The target was monothiol glutaredoxin-S7 from Arabidopsis thaliana.

Target sequence: MEKLQKMTSEKSLVIFSKNSCCMSHTIKTLFLDLGVNPTIYELDEINRGKEIEQALAQLGCSPTVPVVFIGGQLVGGANQVMSLHLNRSLIPMLKRVGALWL

Starting minibinder: SEEEIRRLAIYLSLDWLKKRIPSARVTRKVASVMDEVVGLSPKQAKRRLVRAIREAAEPSEASEAEVRKTAADMVEILEFFKNAAKQLAAAHN

Folding the sequences together gives this model.
Amino acid sequence: MEKLQKMTSEKSLVIFSKNSCCMSHTIKTLFLDLGVNPTIYELDEINRGKEIEQALAQLGCSPTVPVVFIGGQLVGGANQVMSLHLNRSLIPMLKRVGALWL
Amino acid sequence: SEEEIRRLAIYLSLDWLKKRIPSARVTRKVASVMDEVVGLSPKQAKRRLVRAIREAAEPSEASEAEVRKTAADMVEILEFFKNAAKQLAAAHN
């Protein structure tokens, strides 16, 4: 839990992902197309990936990647990110936390 | 716009296909049927995608399991963007 708080608070945009997950790929590509470079943790490739998944479950995020944090705050999964984008809230949020500079 | 969402859906599903089955021939074959595929139900779309991938792929390029998983993933991406288009249309109400 403490490690998760550090991982999510040190960077303005953090995505927990799996290389095997097509929706993680979709969300990563969305952010890259917006001109943002997210900090990405591939839970199926890293040591302690299962520990991190358990910590995310305690926040109500399990079992589904992607899980997105902006400015240290949980946004949610792919649906929540898309909803923010469609209502034009995503880019202002990214600018507010310094993930996007224009 | 809904057309921009449709184009993005096709782009991302094909990009996933390229990642899973890296073959220009497979990508070209599947791309040629995507306009048909996006108009199909999820089950019909998966069947069409499996057929298109099988027709283009060499046996060494993809196992049967990889073909089926990739097709299912592409349908999931397409359905995600169909829901986004519905959400955008509902915002006008």
């Amino acid at each position: 839990m403490e490690k998760l708080q550090k991982m999510t608070s040190e960077k303005s945009l953090v995505i927990f992902s799996k290389n095997s997950c097509c929706m993680s790929h979709t969300i990563k590509t969305l952010f890259l197309d917006l001109g943002v470079n997210p900090t990405i943790y591939e839970l199926d490739e890293i040591n302690r990936g299962k520990e991190i998944e358990q910590a995310l479950a305690q926040l109500g995020c399990s079992p589904t990647v992607p899980v997105v944090f902006i400015g240290g705050q949980l946004v949610g999964g792919a649906n929540q990110v898309m909803s923010l984008h469609l209502n034009r809230s995503l880019i202002p949020m990214l600018k507010r936390v310094g993930a996007l500079w224009l | 716009s809904e057309e921009e969402i449709r184009r993005l859906a096709i782009y991302l599903s094909l990009d996933w296909l390229k990642k899973r089955i890296p073959s220009a021939r497979v990508t070209r074959k599947v791309a040629s049927v995507m306009d048909e595929v996006v108009g199909l139900s999820p089950k019909q779309a998966k069947r069409r995608l499996v057929r298109a991938i099988r027709e283009a792929a060499e046996p060494s390029e993809a196992s049967e399991a990889e073909v089926r998983k990739t097709a299912a993933d592409m349908v999931e991406i397409l359905e995600f963007f169909k829901n986004a288009a519905k959400q955008l249309a509902a915002a006008h109400n």

Every structure and binding outcome here was computed rather than measured.

With L to F at position 12 of the binder, predicted binding went up. On the binder's first helix, leucine had touched only target T29, whereas phenylalanine lay against T26, T29 and L30. The larger ring probably covered more of the nonpolar surface on this target helix. This mutant became the reference.

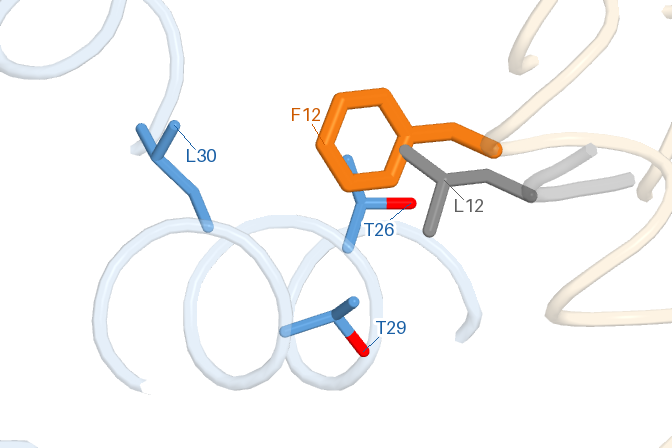
L to F at position 12 beside target T26, T29 and L30, with the old side chain gray, the new one orange and target residues blue. Throughout, dashed lines are the polar contacts of just the one model drawn; the text follows the consensus of the predictions, so the two can differ.

The model suggested that L to T at position 8 left recognition about the same, so the change was not kept. This first-helix leucine had only grazed target L86, and threonine made no lasting contact, so there was apparently little to lose.

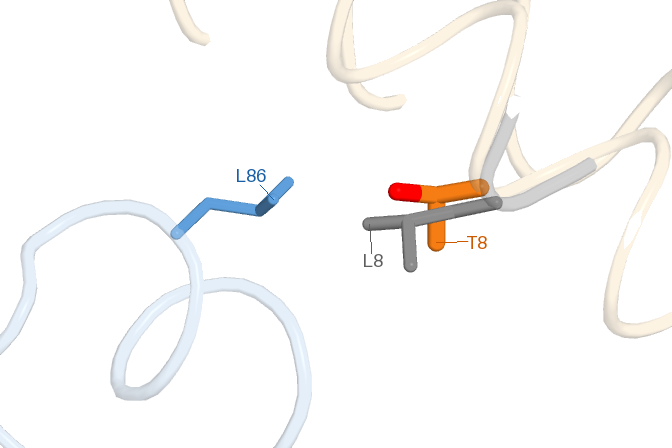
L to T at position 8, with target L86.

Changing F to I at position 80 yielded a looser predicted binder, and the reference stood. From the binder's fourth helix, phenylalanine had rested against target M23, A78, N79 and M82. Isoleucine lost A78, and contacts gained elsewhere did not compensate. Its branching next to the backbone may have suited this site poorly.

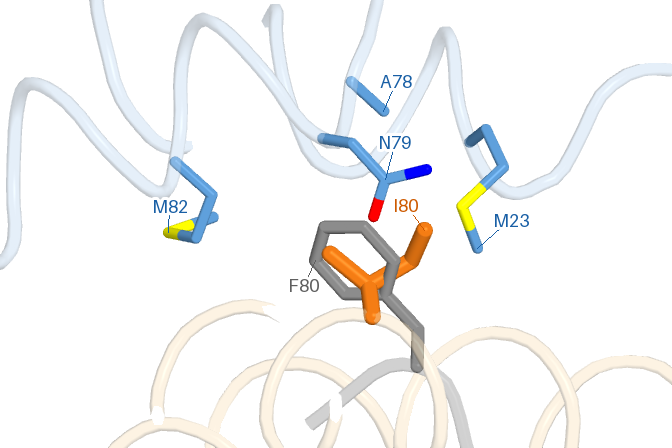
F to I at position 80, with target M23, A78, N79 and M82.

With F to Y at position 80, the binder was expected to bind less strongly. Tyrosine kept the same neighbors and added hydrogen bonds to target N79 and the backbone of A78 and N79, so the contacts did not explain the drop. Perhaps taking the hydroxyl out of water cost more than those bonds repaid. Phenylalanine stayed.

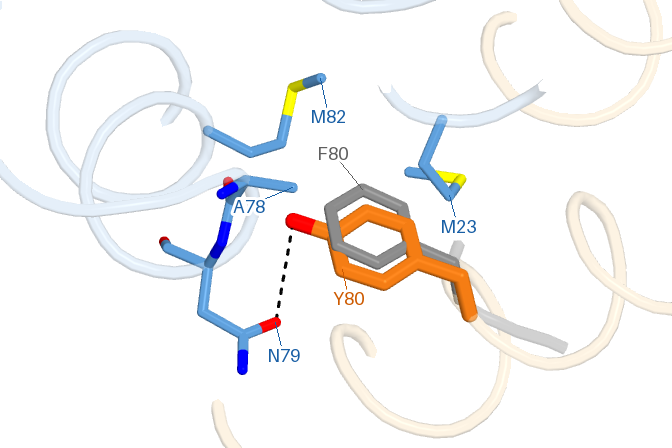
F to Y at position 80, with target M23, A78, N79 and M82.

Between the reference and the mutant with F to R at position 80, neither was predicted to bind better, so the reference remained. Arginine lost target A78 but lay against M23 and M82 and hydrogen-bonded to N79. Its long carbon stem plausibly stood in for the ring.

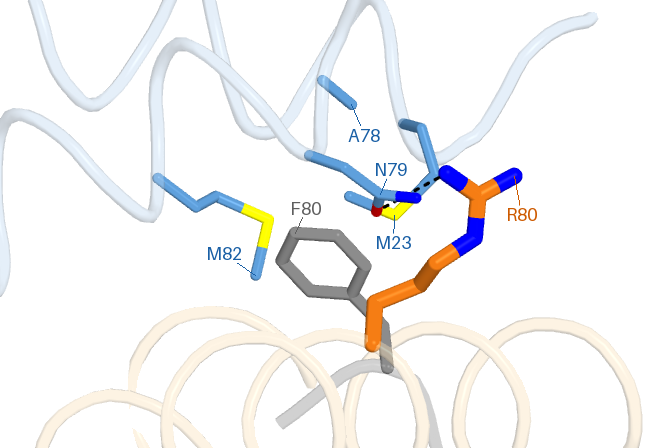
F to R at position 80, with target M23, A78, N79 and M82.

When Y to H at position 11 was combined with E to M at position 76, computed binding went down, and both were dropped. Binder Y11 had leaned on target D33 and hydrogen-bonded to it, while histidine hardly reached it. On the fourth helix, methionine touched target C22 as glutamate had. The lost bond was a plausible cause, but the changes were not separated.

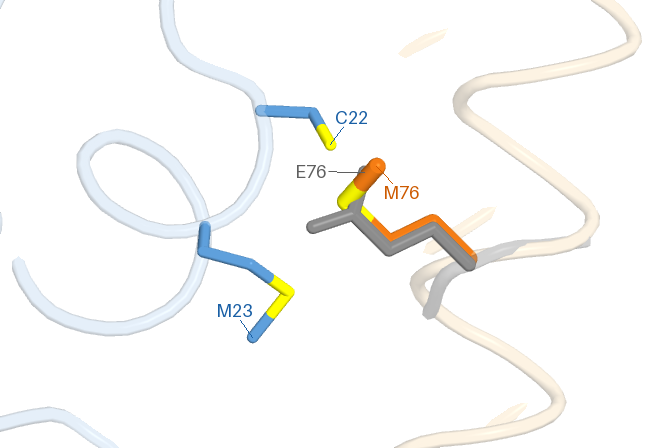
E to M at position 76, with target C22 and M23.

Modelling indicated that F to L at position 80 made no real difference to recognition, and it was not adopted. Leucine preserved the contacts with target M23, A78, N79 and M82, suggesting that a suitably shaped hydrophobic side chain could serve without being aromatic.

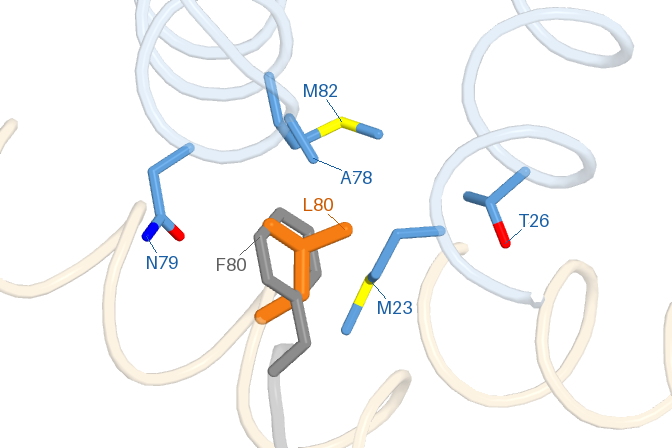
F to L at position 80, with target M23, T26, A78, N79 and M82.

Changing F to S at position 81 gave a weaker predicted binder and was set aside. This fourth-helix phenylalanine had sat against target M82, whereas serine found no stable partner. A small polar side chain presumably could not replace the hydrophobic contact with methionine.

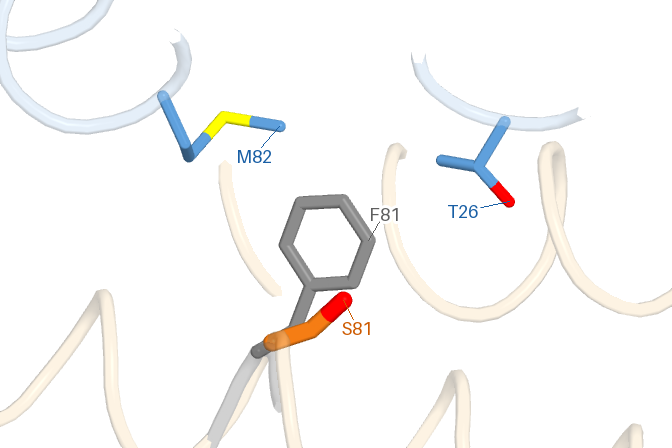
F to S at position 81, with target T26 and M82.

After D to S at position 15, the binder was predicted to bind more strongly. Aspartate, on the first helix, had hydrogen-bonded to target H25 and T29. Serine gave up T29 but bonded to H25 through both side chain and backbone. A small neutral residue may have settled against the histidine more easily than a carboxylate, which is costly to take out of water. This mutant became the reference, carrying F12 and S15.

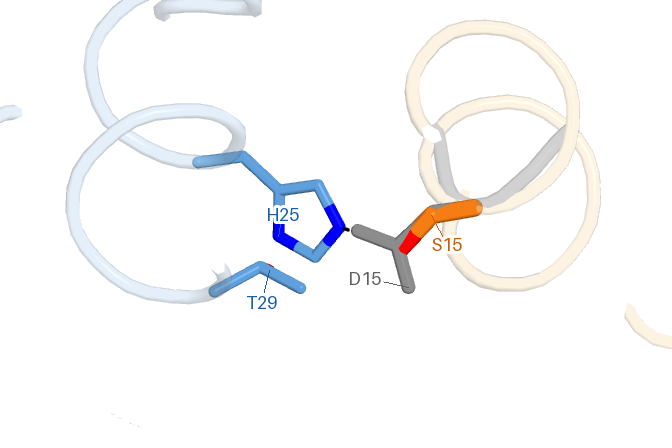
D to S at position 15, with target H25 and T29.

Of the reference and the mutant with I to K at position 77 plus F to L at position 81, the reference was by far the better predicted binder, and it stayed. Binder I77 had rested on target C22. Lysine kept that contact, reached M23, and hydrogen-bonded to H25, T26 and the C22 backbone. Binder F81 touched target T26 and M82 in this reference, but leucine kept only M82. Burying a charge may have outweighed the new bonds, though the lost ring could also have contributed.

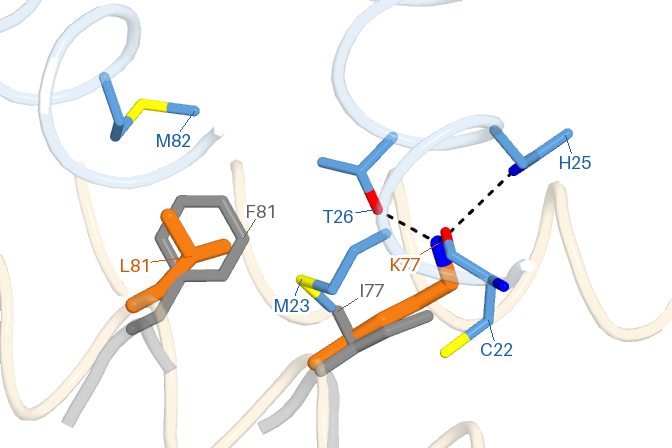
I to K at position 77 and F to L at position 81, with target C22, M23, H25, T26 and M82.

With F to V at position 80, predicted binding fell sharply, and the change was discarded. Valine retained target M23 and M82 but lost A78 and N79. Like isoleucine, it branches next to the backbone, which is less favorable in a helix, and its shorter reach probably compounded the problem.

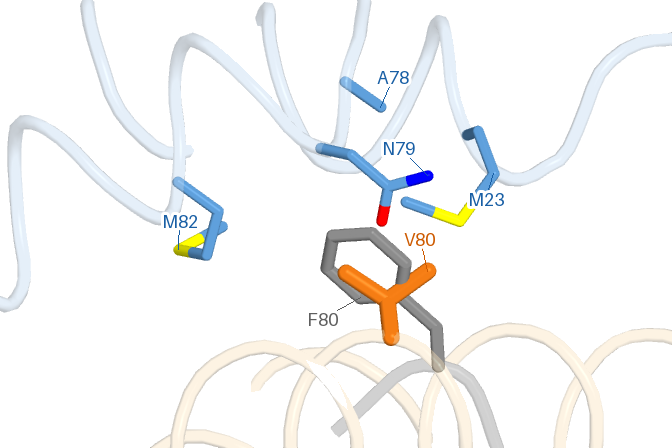
F to V at position 80, with target M23, A78, N79 and M82.

The model suggested that Y to K at position 11 together with F to L at position 12 hindered recognition, so neither was kept. Lysine replaced tyrosine's hydrogen bond and close contact with target D33 by a salt bridge. Leucine held target T26 and T29 but lost L30. Leucine's earlier showing made it a likely contributor, while the effect of lysine itself remained unknown.

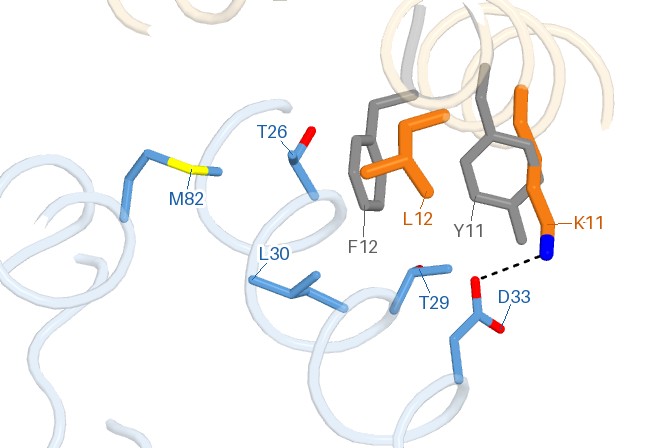
Y to K at position 11 and F to L at position 12, with target T26, T29, L30, D33 and M82.

Pairing E to R at position 3 with A to Q at position 84 yielded a tighter predicted binder. Neither residue at position 3, near the start of the first helix, made sustained contact with the target. On the fourth helix, alanine had merely brushed target L86. Glutamine lay against M82 and L86 and hydrogen-bonded to S83 and to the side chain and backbone of N79. The contacts pointed toward glutamine, but the charge reversal at position 3 might also have mattered. Both changes entered the reference.

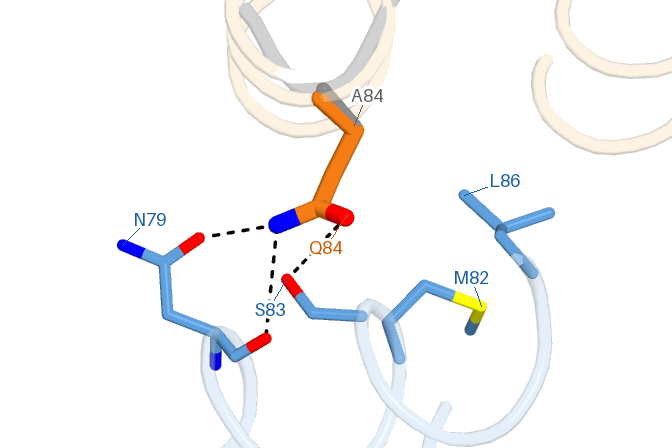
A to Q at position 84, with target N79, M82, S83 and L86.

With E to F at position 76, the binder was expected to bind about as strongly, and glutamate was retained. The ring touched target M23 where glutamate had touched C22, apparently an even trade.

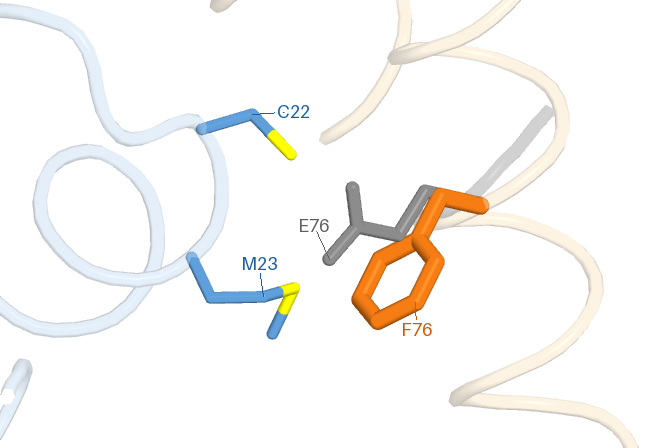
E to F at position 76, with target C22 and M23.

Between the reference and the mutant with W to M at position 16 plus I to Y at position 77, the prediction heavily favored the reference, which stayed. Binder W16 had covered target C21, C22 and H25, with binder I77 also meeting C22. The mutant could not be placed reliably on the target, so there were no new contacts to interpret. Losing the broad tryptophan ring, crowding C22 with tyrosine, or both could have been responsible.

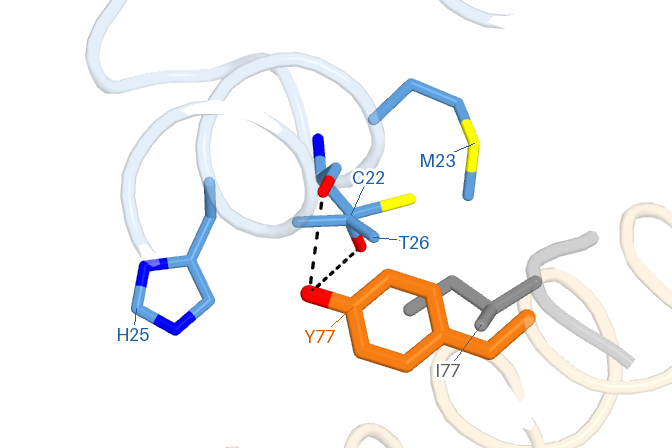
I to Y at position 77, with target C22, M23, H25 and T26.

On changing F to Y at position 12, computed binding stayed put, as did the reference. Both rings lay against target T26, T29 and L30, and the added hydroxyl seemed to offer nothing extra.

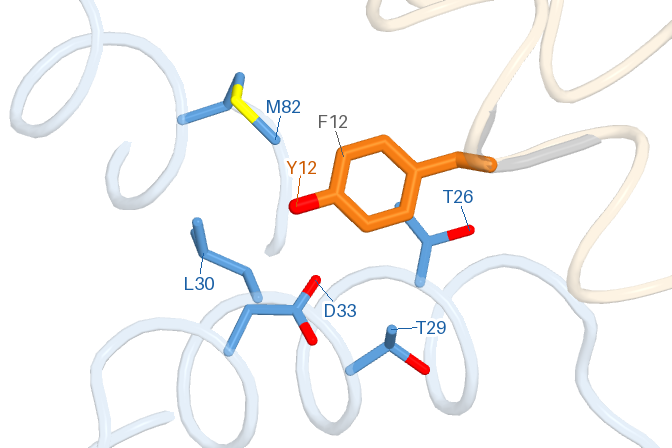
F to Y at position 12, with target T26, T29, L30, D33 and M82.

Modelling suggested that F to H at position 12 with Q to L at position 84 left recognition essentially unchanged, and the pair was not adopted. Histidine kept target T26 and T29 but lost L30, while leucine kept target M82 and L86 without glutamine's hydrogen bonds. New contacts may have compensated, since binder E4 and L88 reached target L86 and binder Y11 reached target T29.

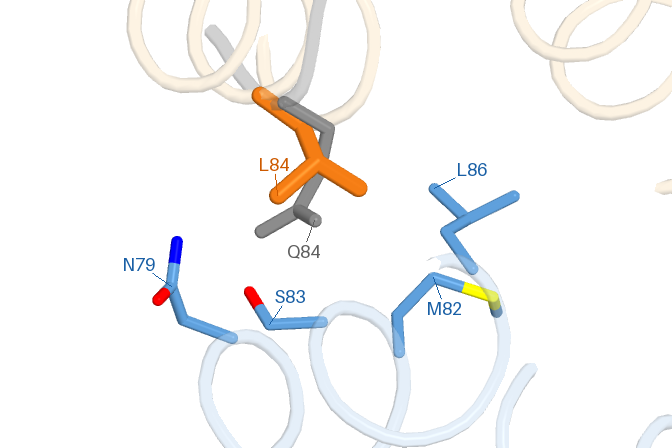
Q to L at position 84, with target N79, M82, S83 and L86.

The best design overall carried E to R at position 3, L to F at position 12, D to S at position 15 and A to Q at position 84. It was predicted to bind far better than the start, with a confidently modelled interface.

Final sequence: SEREIRRLAIYFSLSWLKKRIPSARVTRKVASVMDEVVGLSPKQAKRRLVRAIREAAEPSEASEAEVRKTAADMVEILEFFKNQAKQLAAAHN

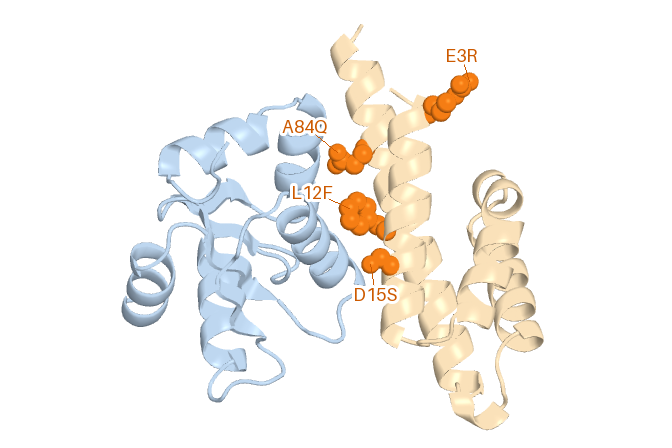
The whole final complex, with the target pale blue, the binder pale orange and side chains that differ from the start as orange spheres.

On the binder's first helix, the predictions favored phenylalanine or tyrosine at position 12 against target T26, T29 and L30, and serine over aspartate at position 15 beside target H25. They also supported keeping binder Y11 at target D33 and binder W16 over target C21, C22 and H25, although those were changed only in pairs.

On the fourth helix, they favored phenylalanine, leucine or arginine at position 80 against target M23 and M82, and phenylalanine at position 81. Paired changes suggested keeping isoleucine at position 77 beside target C22, and giving position 84 a side chain such as glutamine that reaches target M82 and L86. Positions 8 and 76 tolerated the single changes tried.

The predictions argued against valine, isoleucine or tyrosine at position 80, serine at 81, leucine at 12 and, less certainly, lysine or tyrosine at 77. Extra hydrogen bonds alone did not guarantee better predicted binding.